A binder for this site on the 3-hydroxyacyl-[acyl-carrier-protein] dehydratase of an unclassified Prevotella has a mixed surface to satisfy. Greasy side chains from helices, strands and loops lie among lysines and stretches of exposed backbone. Covering nonpolar groups is generally favorable, but any polar group buried along the way needs a partner to replace the water it loses.

The target sequence: MKLINDFFEIVSKESGEGTLKCKVRLHPEHFIYQAHFPGNPVTPGVCLVQMAAEILGQEYQQSLMLSLLKNIKFKKIVHPEDEPTFVFTKVVKAEGMLSANVSIEDEESQYVKMSLQYMCDHSNV

The starting binder, a nanobody: EVQLVESGGGLVQAGGSLRLSCAASGFTNEYVEMYWYRQAPGKEREWVAAILNEDDRYYADSVKGRFTISRDNSKNTVYLQMNSLKPEDTAVYYCNVAALGPGLRIYIYWGQGTQVTVSS

Modelled complex:
Amino acid sequence: MKLINDFFEIVSKESGEGTLKCKVRLHPEHFIYQAHFPGNPVTPGVCLVQMAAEILGQEYQQSLMLSLLKNIKFKKIVHPEDEPTFVFTKVVKAEGMLSANVSIEDEESQYVKMSLQYMCDHSNV
Amino acid sequence: EVQLVESGGGLVQAGGSLRLSCAASGFTNEYVEMYWYRQAPGKEREWVAAILNEDDRYYADSVKGRFTISRDNSKNTVYLQMNSLKPEDTAVYYCNVAALGPGLRIYIYWGQGTQVTVSS
């Protein structure tokens, strides 16, 4: 199941100086919030990891499969009313792999920090 | 197949304590998150606590300072220590696991729940 344009939408993107920033809006009416996390909904960390993969895969036009999730630190729960920015740094694309550091944050809070590594198909553009 | 079994619920006087357990089995995923939720009669299920890895623990404001979530070293059992219980803590308590599998598949599992009743 893809989350982009269903669970969340991209509000703005900017890139420069080796950084990709992607502000998102979450959809509190989505089935994940309604069926699995009702009442006082929280965004599951697994959804945030998948959102990062979809954003990065879209930017690099690559089909990504998670190979390694490391150095993940959750500092604050993301609620559906938050509009956090995914900040990708140290993005490295090398023979069959795509890796990045990801910070999920807004002007007031840092929510999550993680390092992600993906397998990709270099024959795709 | 993942199985979640909650235990430790019961009847307790206000001001008392209970420890809930959630035994989880059948995980093949490298990354799992564990949560406690509760549902009072006639109300929506609400989040209570989360443990996302060994040291990342989060609580709803209504339970902060009274409840402690913890996880054993095998990461197959999550606990909720509930102290200074109040009648408004009366609810069915549910264990929830969110896991990320191969191919970025999200898996969400719920336990059957355990009743906690706090009398005044």
């Amino acid at each position: 199941m893809k989350l982009i344009n269903d669970f969340f939408e991209i509000v703005s993107k900017e890139s420069g100086e080796g950084t990709l920033k992607c502000k998102v809006r979450l959809h509190p009416e989505h089935f994940i919030y309604q069926a699995h996390f009702p009442g006082n909904p929280v965004t599951p960390g697994v959804c945030l990891v998948q959102m990062a993969a979809e954003i990065l895969g879209q930017e690099y036009q690559q089909s990504l499969m998670l190979s390694l999730l490391k150095n993940i630190k959750f500092k604050k729960i993301v609620h559906p009313e938050d509009e956090p920015t995914f900040v990708f740094t140290k993005v490295v694309k090398a023979e069959g792999m795509l890796s990045a550091n990801v910070s999920i944050e807004d002007e007031e809070s840092q929510y999550v920090k993680m390092s992600l590594q993906y397998m990709c198909d270099h024959s795709n553009v | 197949e993942v199985q979640l079994v909650e235990s430790g619920g019961g009847l307790v006087q206000a001001g008392g304590s209970l420890r809930l357990s959630c035994a989880a089995s059948g995980f093949t995923n490298e990354y799992v998150e564990m949560y406690w939720y509760r549902q009072a009669p006639g109300k929506e299920r609400e989040w209570v606590a989360a443990i996302l890895n060994e040291d990342d623990r989060y609580y709803a404001d209504s339970v902060k300072g009274r409840f402690t979530i913890s996880r054993d070293n095998s990461k197959n059992t999550v606990y909720l220590q509930m102290n200074s219980l109040k009648p408004e803590d009366t609810a069915v308590y549910y264990c929830n696991v969110a896991a990320l599998g191969p191919g970025l598949r999200i898996y969400i599992y719920w336990g059957q729940g355990t009743q906690v009743t706090v009398s005044s």

Residues are numbered sequentially along each chain, not by an antibody scheme. Every structure and outcome here is a computed prediction, and none has been checked by experiment. Each round mutates the best design so far, called the parent, and is judged against it.

## Round 1: E33I

E33I is worth a look, because it is predicted to impair binding severely. In the parent, Glu33 of CDR1 rests against the target's Gly45 and Val46, at the start of a helix, and hydrogen-bonds to the backbone of both. Isoleucine has no side-chain atom that can do this, which may explain the damage. The mutant cannot be placed reliably on the target, so its contacts are unknown. Glu33 stays.

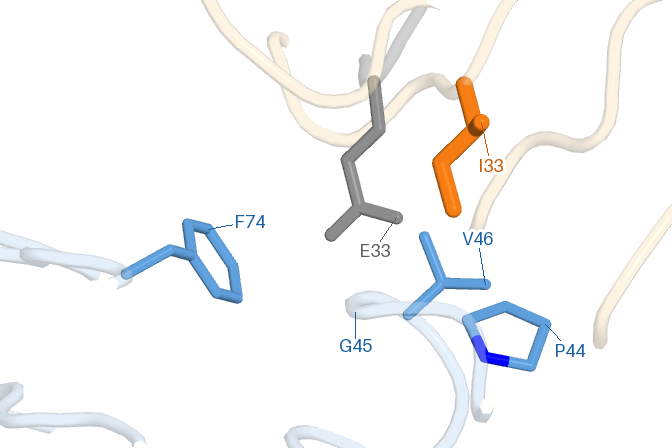
E33I beside target Pro44, Gly45, Val46 and Phe74, with the old side chain in gray, the new one in orange and the target's residues in blue. Each close-up shows one of several predicted models, with close polar atoms joined by dashes; some don't hold up in repeat predictions, and the text doesn't count them.

## Round 2: I108T

If I108T is applied to the binder, binding is expected to go down. Ile108, in CDR3, lies against the rings of the target's His36 and Phe37. Threonine is smaller and more polar, so it plausibly covers them less well, although the mutant's position on the target is too uncertain to show that. The parent is unchanged.

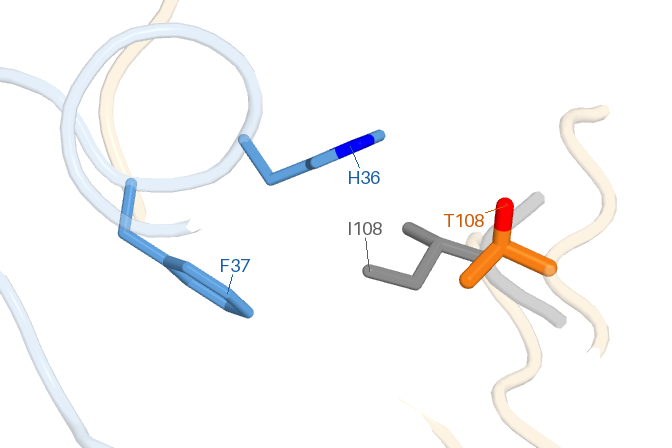
I108T with the target's His36 and Phe37.

## Round 3: Y58I

Under Y58I, predicted affinity for the target goes up. Tyr58, in CDR2, touches the target loop at Phe74, Lys75 and Ile77, and hydrogen-bonds to the backbone of Phe74 and Lys75. Isoleucine gives up those bonds but still touches the same residues and adds Lys76. Elsewhere, contact with target Phe37 passes from the binder's Tyr37 to its Arg45.

Nonpolar fit seems to matter more here than the hydroxyl, and even a lysine offers a hydrocarbon stem to lean on. Y58I joins the parent.

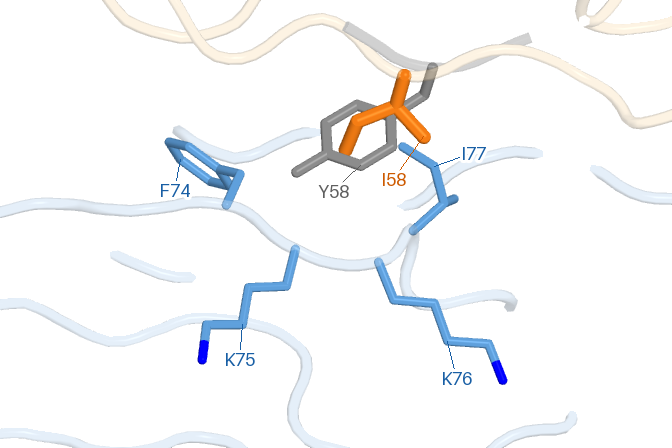
Y58I with target Phe74, Lys75, Lys76 and Ile77.

## Round 4: I106K and I108L

Once I106K and I108L are in the sequence, modelled affinity is lower. In the parent, Ile106 of CDR3 sits on the target helix at Val46, Cys47 and Gln50, while Ile108 now touches target Ile32. Neither replacement holds a lasting contact. The binder shifts, its Tyr35 leaving target Val42 and its Leu104 leaving target Leu66.

A charge on a largely nonpolar patch is a reasonable suspect, but the two mutations cannot be separated. Both are dropped.

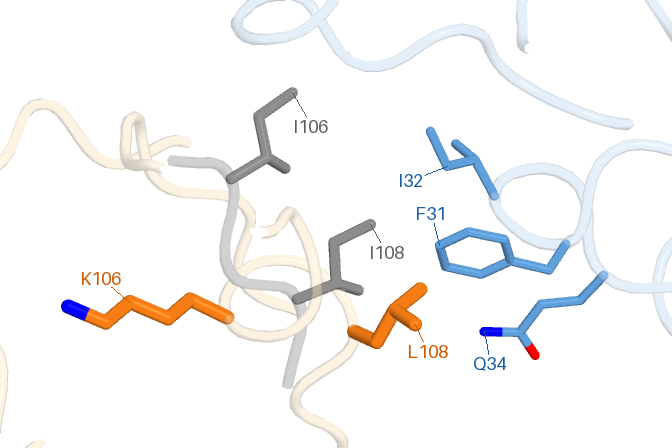
I106K and I108L near target Phe31, Ile32 and Gln34, with the old binder superimposed on the new pose.

## Round 5: L104V

The predicted binding verdict for L104V: steady. Leu104, in CDR3, spans the target's Gln50 and Leu66, and the shorter valine reaches only Gln50. Small changes follow elsewhere: the binder's Tyr37 and Asn96 take over target Phe37 from Arg45, and Tyr35 loses target Val42. These may balance out, or the reach to Leu66 may matter little. The parent keeps leucine.

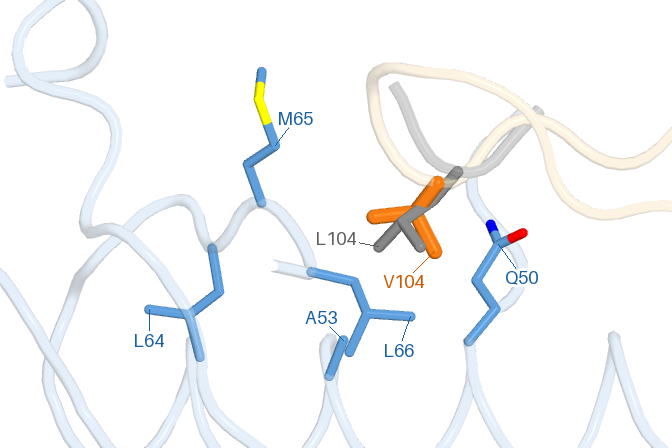
L104V with target Gln50, Ala53, Leu64, Met65 and Leu66.

## Round 6: Y35K

Y35K merits a look, because it weakens computed binding. Tyr35, in CDR1, leans on target Val42 and hydrogen-bonds to the backbone of Gly45. Lysine only grazes Val42 and makes no such bond, while target Phe37 swaps the binder's Arg45 for Tyr37. A flexible, charged chain is probably a poor substitute for a ring that both covers a greasy neighbor and positions a hydroxyl. Tyr35 is retained.

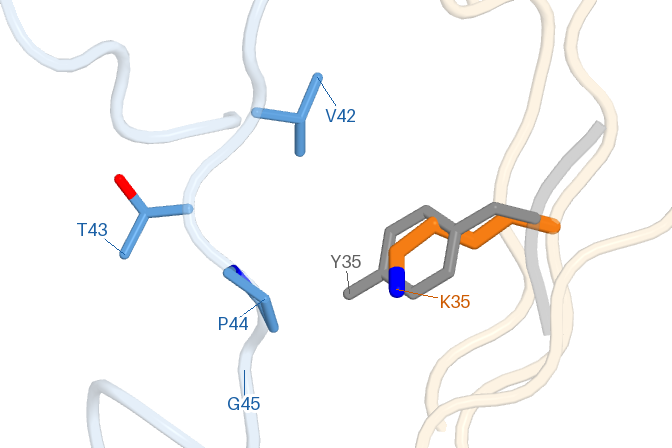
Y35K with target Val42, Thr43, Pro44 and Gly45.

## Round 7: M34Y and P102R

If M34Y and P102R are applied together, binding is predicted to go up. Position 34, in CDR1, has no persistent contact with the target as either methionine or tyrosine. Pro102, in CDR3, has none either, whereas Arg102 brushes the target strand at Met65 and Leu66.

So light a touch hardly explains the gain. Replacing proline frees a backbone NH and changes the shapes a loop can adopt, and Tyr34 could act from within the nanobody, but neither mutation is tested alone. Both are carried forward.

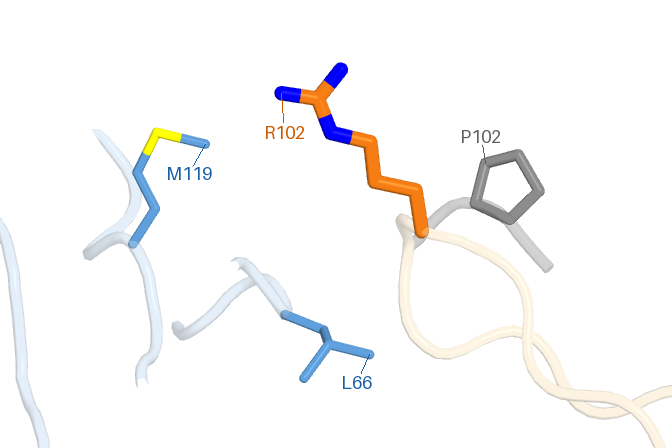
P102R with the target's Leu66 and Met119.

## Round 8: E33H

Under E33H, modelled affinity goes down. Like Glu33, histidine touches target Gly45 and Val46, and it also reaches Phe74. It keeps the hydrogen bond to the Val46 backbone but loses the one to Gly45. The binder's Ile108 gains target Ile32, while its Tyr31, Ala98 and Leu104 lose target Phe74, Val46 and Leu66, respectively.

A carboxylate suits the start of a helix, where backbone NH groups typically lack partners, and histidine appears to be only a partial stand-in. The parent keeps Glu33.

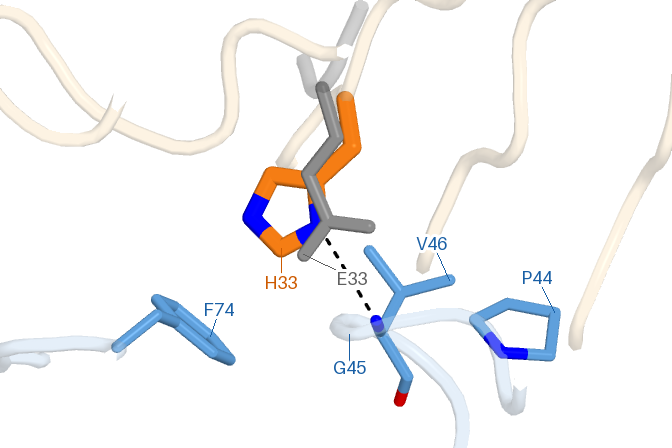
E33H with target Pro44, Gly45, Val46 and Phe74.

## Round 9: E33M

Once E33M is in the sequence, affinity is expected to be lower. Methionine still lies against target Gly45 and Val46 and adds Phe74, but glutamate's backbone hydrogen bonds are gone. The binder's Tyr31 also lets go of target Val46 and Phe74, and its Ala98 of Val46. Taken with isoleucine and histidine, this suggests that filling the space cannot replace glutamate's polar fit. The mutation is discarded.

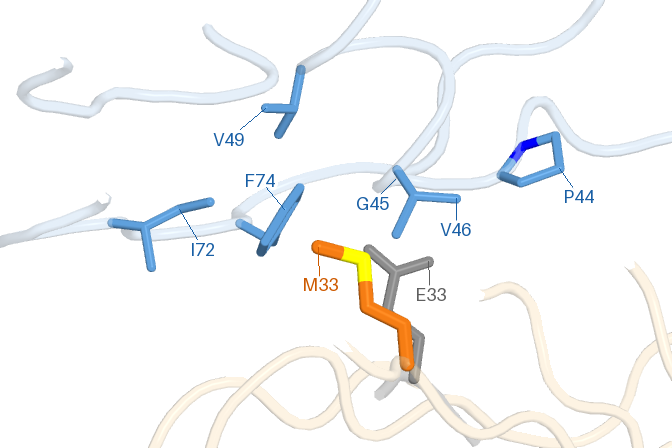
E33M with target Pro44, Gly45, Val46, Val49, Ile72 and Phe74.

## Round 10: A98Y

The computed binding verdict for A98Y: worsened. Ala98, in CDR3, touches target Val46. Tyrosine keeps that contact and adds Pro44, so the contacts alone do not account for the loss. The large ring may crowd a spot better suited to a methyl group. Alanine stays.

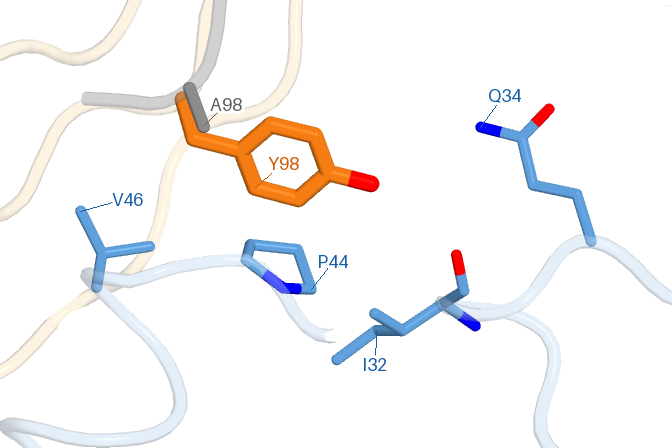
A98Y with target Ile32, Gln34, Pro44 and Val46.

## Round 11: L52F

L52F deserves a look, because it leaves predicted binding about where it was. Leu52, in CDR2, rests on target Phe74. Phenylalanine does too and extends to Ile77, but the binder's Tyr31 loses its own contact with Phe74. The larger residue seems to redistribute nonpolar contact without any net benefit, and the parent keeps Leu52.

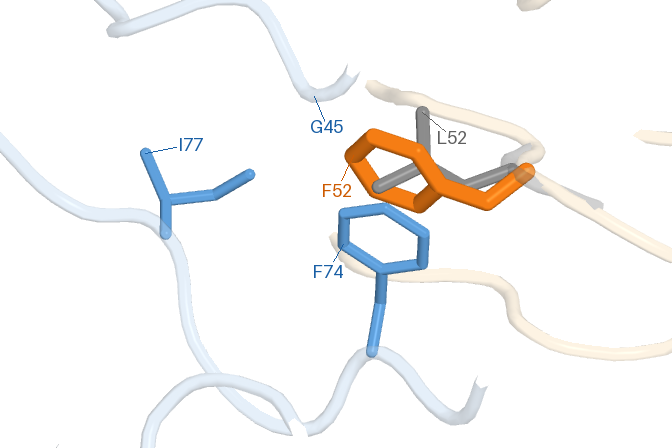
L52F with target Gly45, Phe74 and Ile77.

## Round 12: I58F

If I58F is applied to the binder, modelled binding goes up. In the current parent, Ile58 touches only Lys76 and Ile77 of the target. Phenylalanine covers the whole run from Phe74 to Ile77, although the binder's Trp47 loses its contact with Ile77.

This restores the ring of the original tyrosine without its hydroxyl. Since isoleucine and phenylalanine each improve on their predecessor, the likely preference is for a fully nonpolar side chain, ideally a broad one. Phe58 enters the parent.

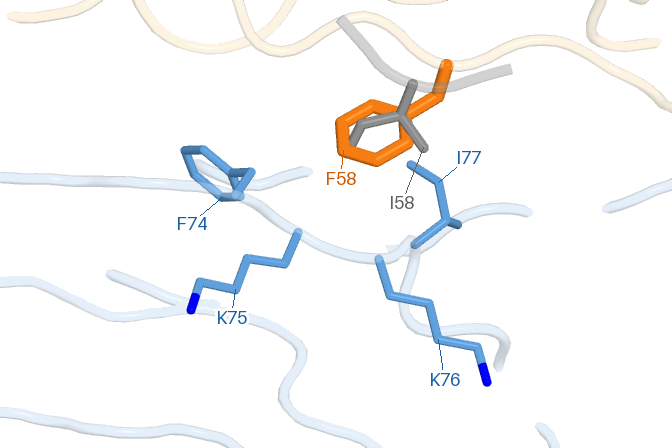
I58F with target Phe74, Lys75, Lys76 and Ile77.

## Round 13: L104V in the new parent

Under L104V, predicted affinity holds steady. Leu104 now touches target Gln50, Ala53, Leu66 and Tyr118, and valine keeps all but Tyr118. The binder's Arg102 loses a backbone-to-backbone hydrogen bond that it makes with target Leu66 in the parent, while framework Arg45 gains target Pro38 and Asn96 gains target Phe37. In both backgrounds, then, this position appears to tolerate a shorter aliphatic residue. With nothing gained, leucine remains.

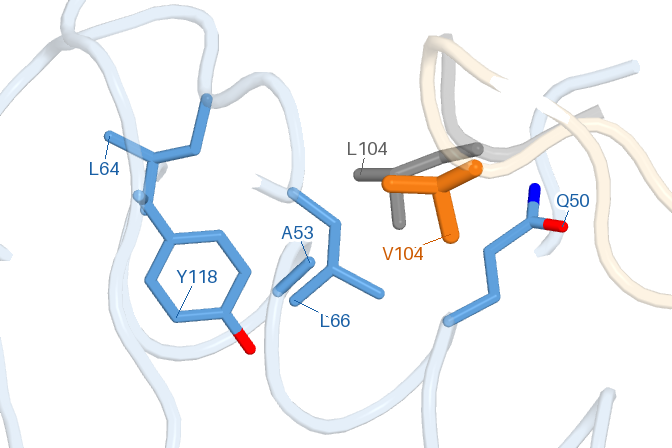
L104V with target Gln50, Ala53, Leu64, Leu66 and Tyr118.

## Round 14: D56Y

Once D56Y is in the sequence, computed affinity is lower. Asp56, in CDR2, forms a salt bridge with target Lys73 and a hydrogen bond to the backbone of Phe74. Tyrosine still lies against both residues but makes neither polar interaction, which is the probable cost. Position 58 can shed its bonds to this same loop, yet here the charged group seems to matter. Asp56 is kept.

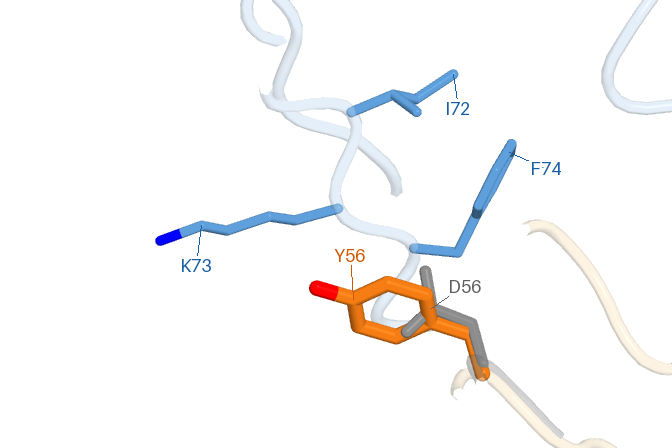
D56Y with target Ile72, Lys73 and Phe74.

## Round 15: E30V and L52P

The predicted binding verdict for E30V with L52P: steady. Glu30, in CDR1, has no stable contact with the target, and valine only skims target Leu66. Proline at position 52 preserves leucine's contact with target Phe74. The binder's Trp47 regains target Ile77, and its Ile106 picks up target Met1. Position 52 seems to accept quite different nonpolar shapes, though the paired mutations could mask each other. Neither is adopted.

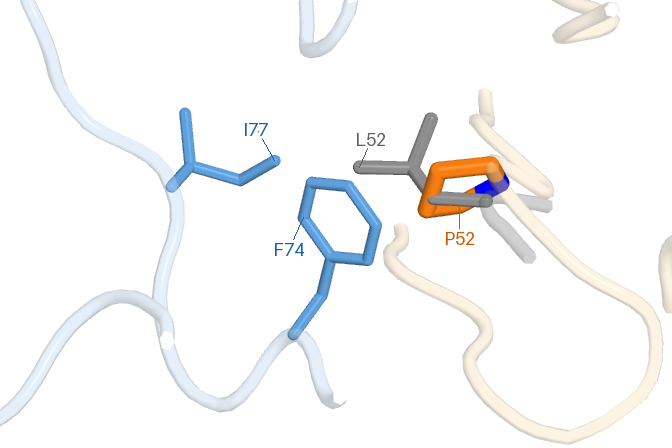
L52P with the target's Phe74 and Ile77.

## Round 16: E30V

E30V alone is worth examining, because it doesn't appreciably move modelled binding. Neither glutamate nor valine stays in touch with the target, and the only new contact is between the binder's Arg45 and target Pro38. Position 30 appears peripheral, and this result suggests that L52P was roughly neutral too. The parent stands.

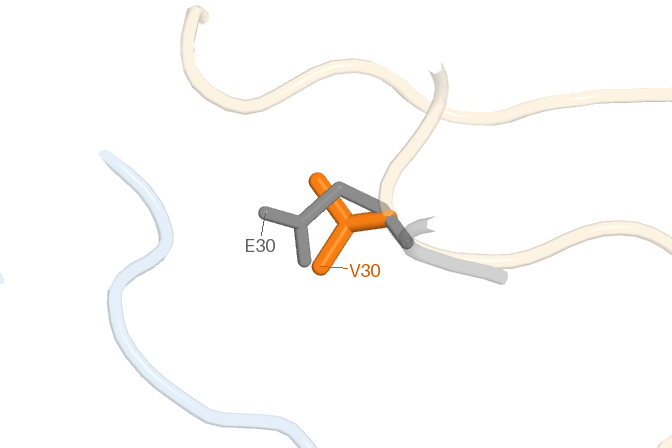
E30V, with no target residue near enough to be drawn.

## What this target wants

The best design is the one from round 12, which differs from the start by M34Y, Y58F and P102R. It is predicted to bind far better than the starting nanobody, and its interface is modelled with confidence.

Its sequence: EVQLVESGGGLVQAGGSLRLSCAASGFTNEYVEYYWYRQAPGKEREWVAAILNEDDRFYADSVKGRFTISRDNSKNTVYLQMNSLKPEDTAVYYCNVAALGRGLRIYIYWGQGTQVTVSS

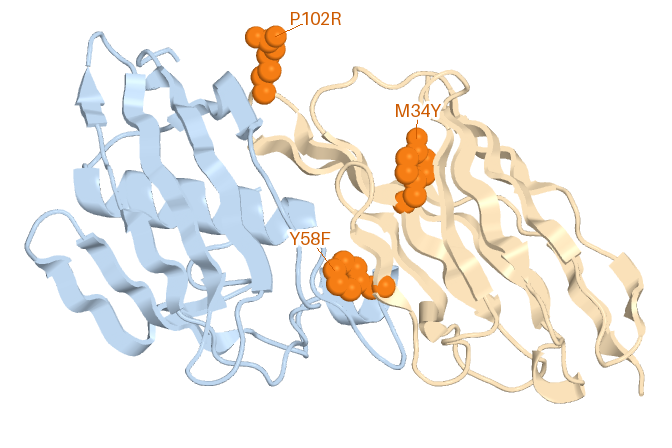
The whole final complex, with the target in pale blue, the binder in pale orange and the side chains that differ from the start as orange spheres.

The predictions favor acidic side chains at two binder positions: Glu33, against the target backbone at Gly45 and Val46, and Asp56, paired with target Lys73 and the Phe74 backbone. Around these they favor nonpolar cover. That means phenylalanine at 58 along the target's Phe74 to Ile77 loop, tyrosine at 35 by target Val42, and a small Ala98 by target Val46. Ile106 on the target helix and Ile108 are best left as they are, though the evidence is less direct. Tyr34 and Arg102 are favored as a pair, with the Arg102 backbone bonding to target Leu66.

The binder's Tyr31, Asn53 and Leu100, with framework Tyr37 and Trp47, also line the final interface but were never varied. Positions 30, 52 and 104 tolerate the substitutions tried without any predicted gain. The moves to avoid, by these predictions, are trading either key carboxylate for bulk, putting lysine in place of Tyr35, and forcing a large ring into position 98.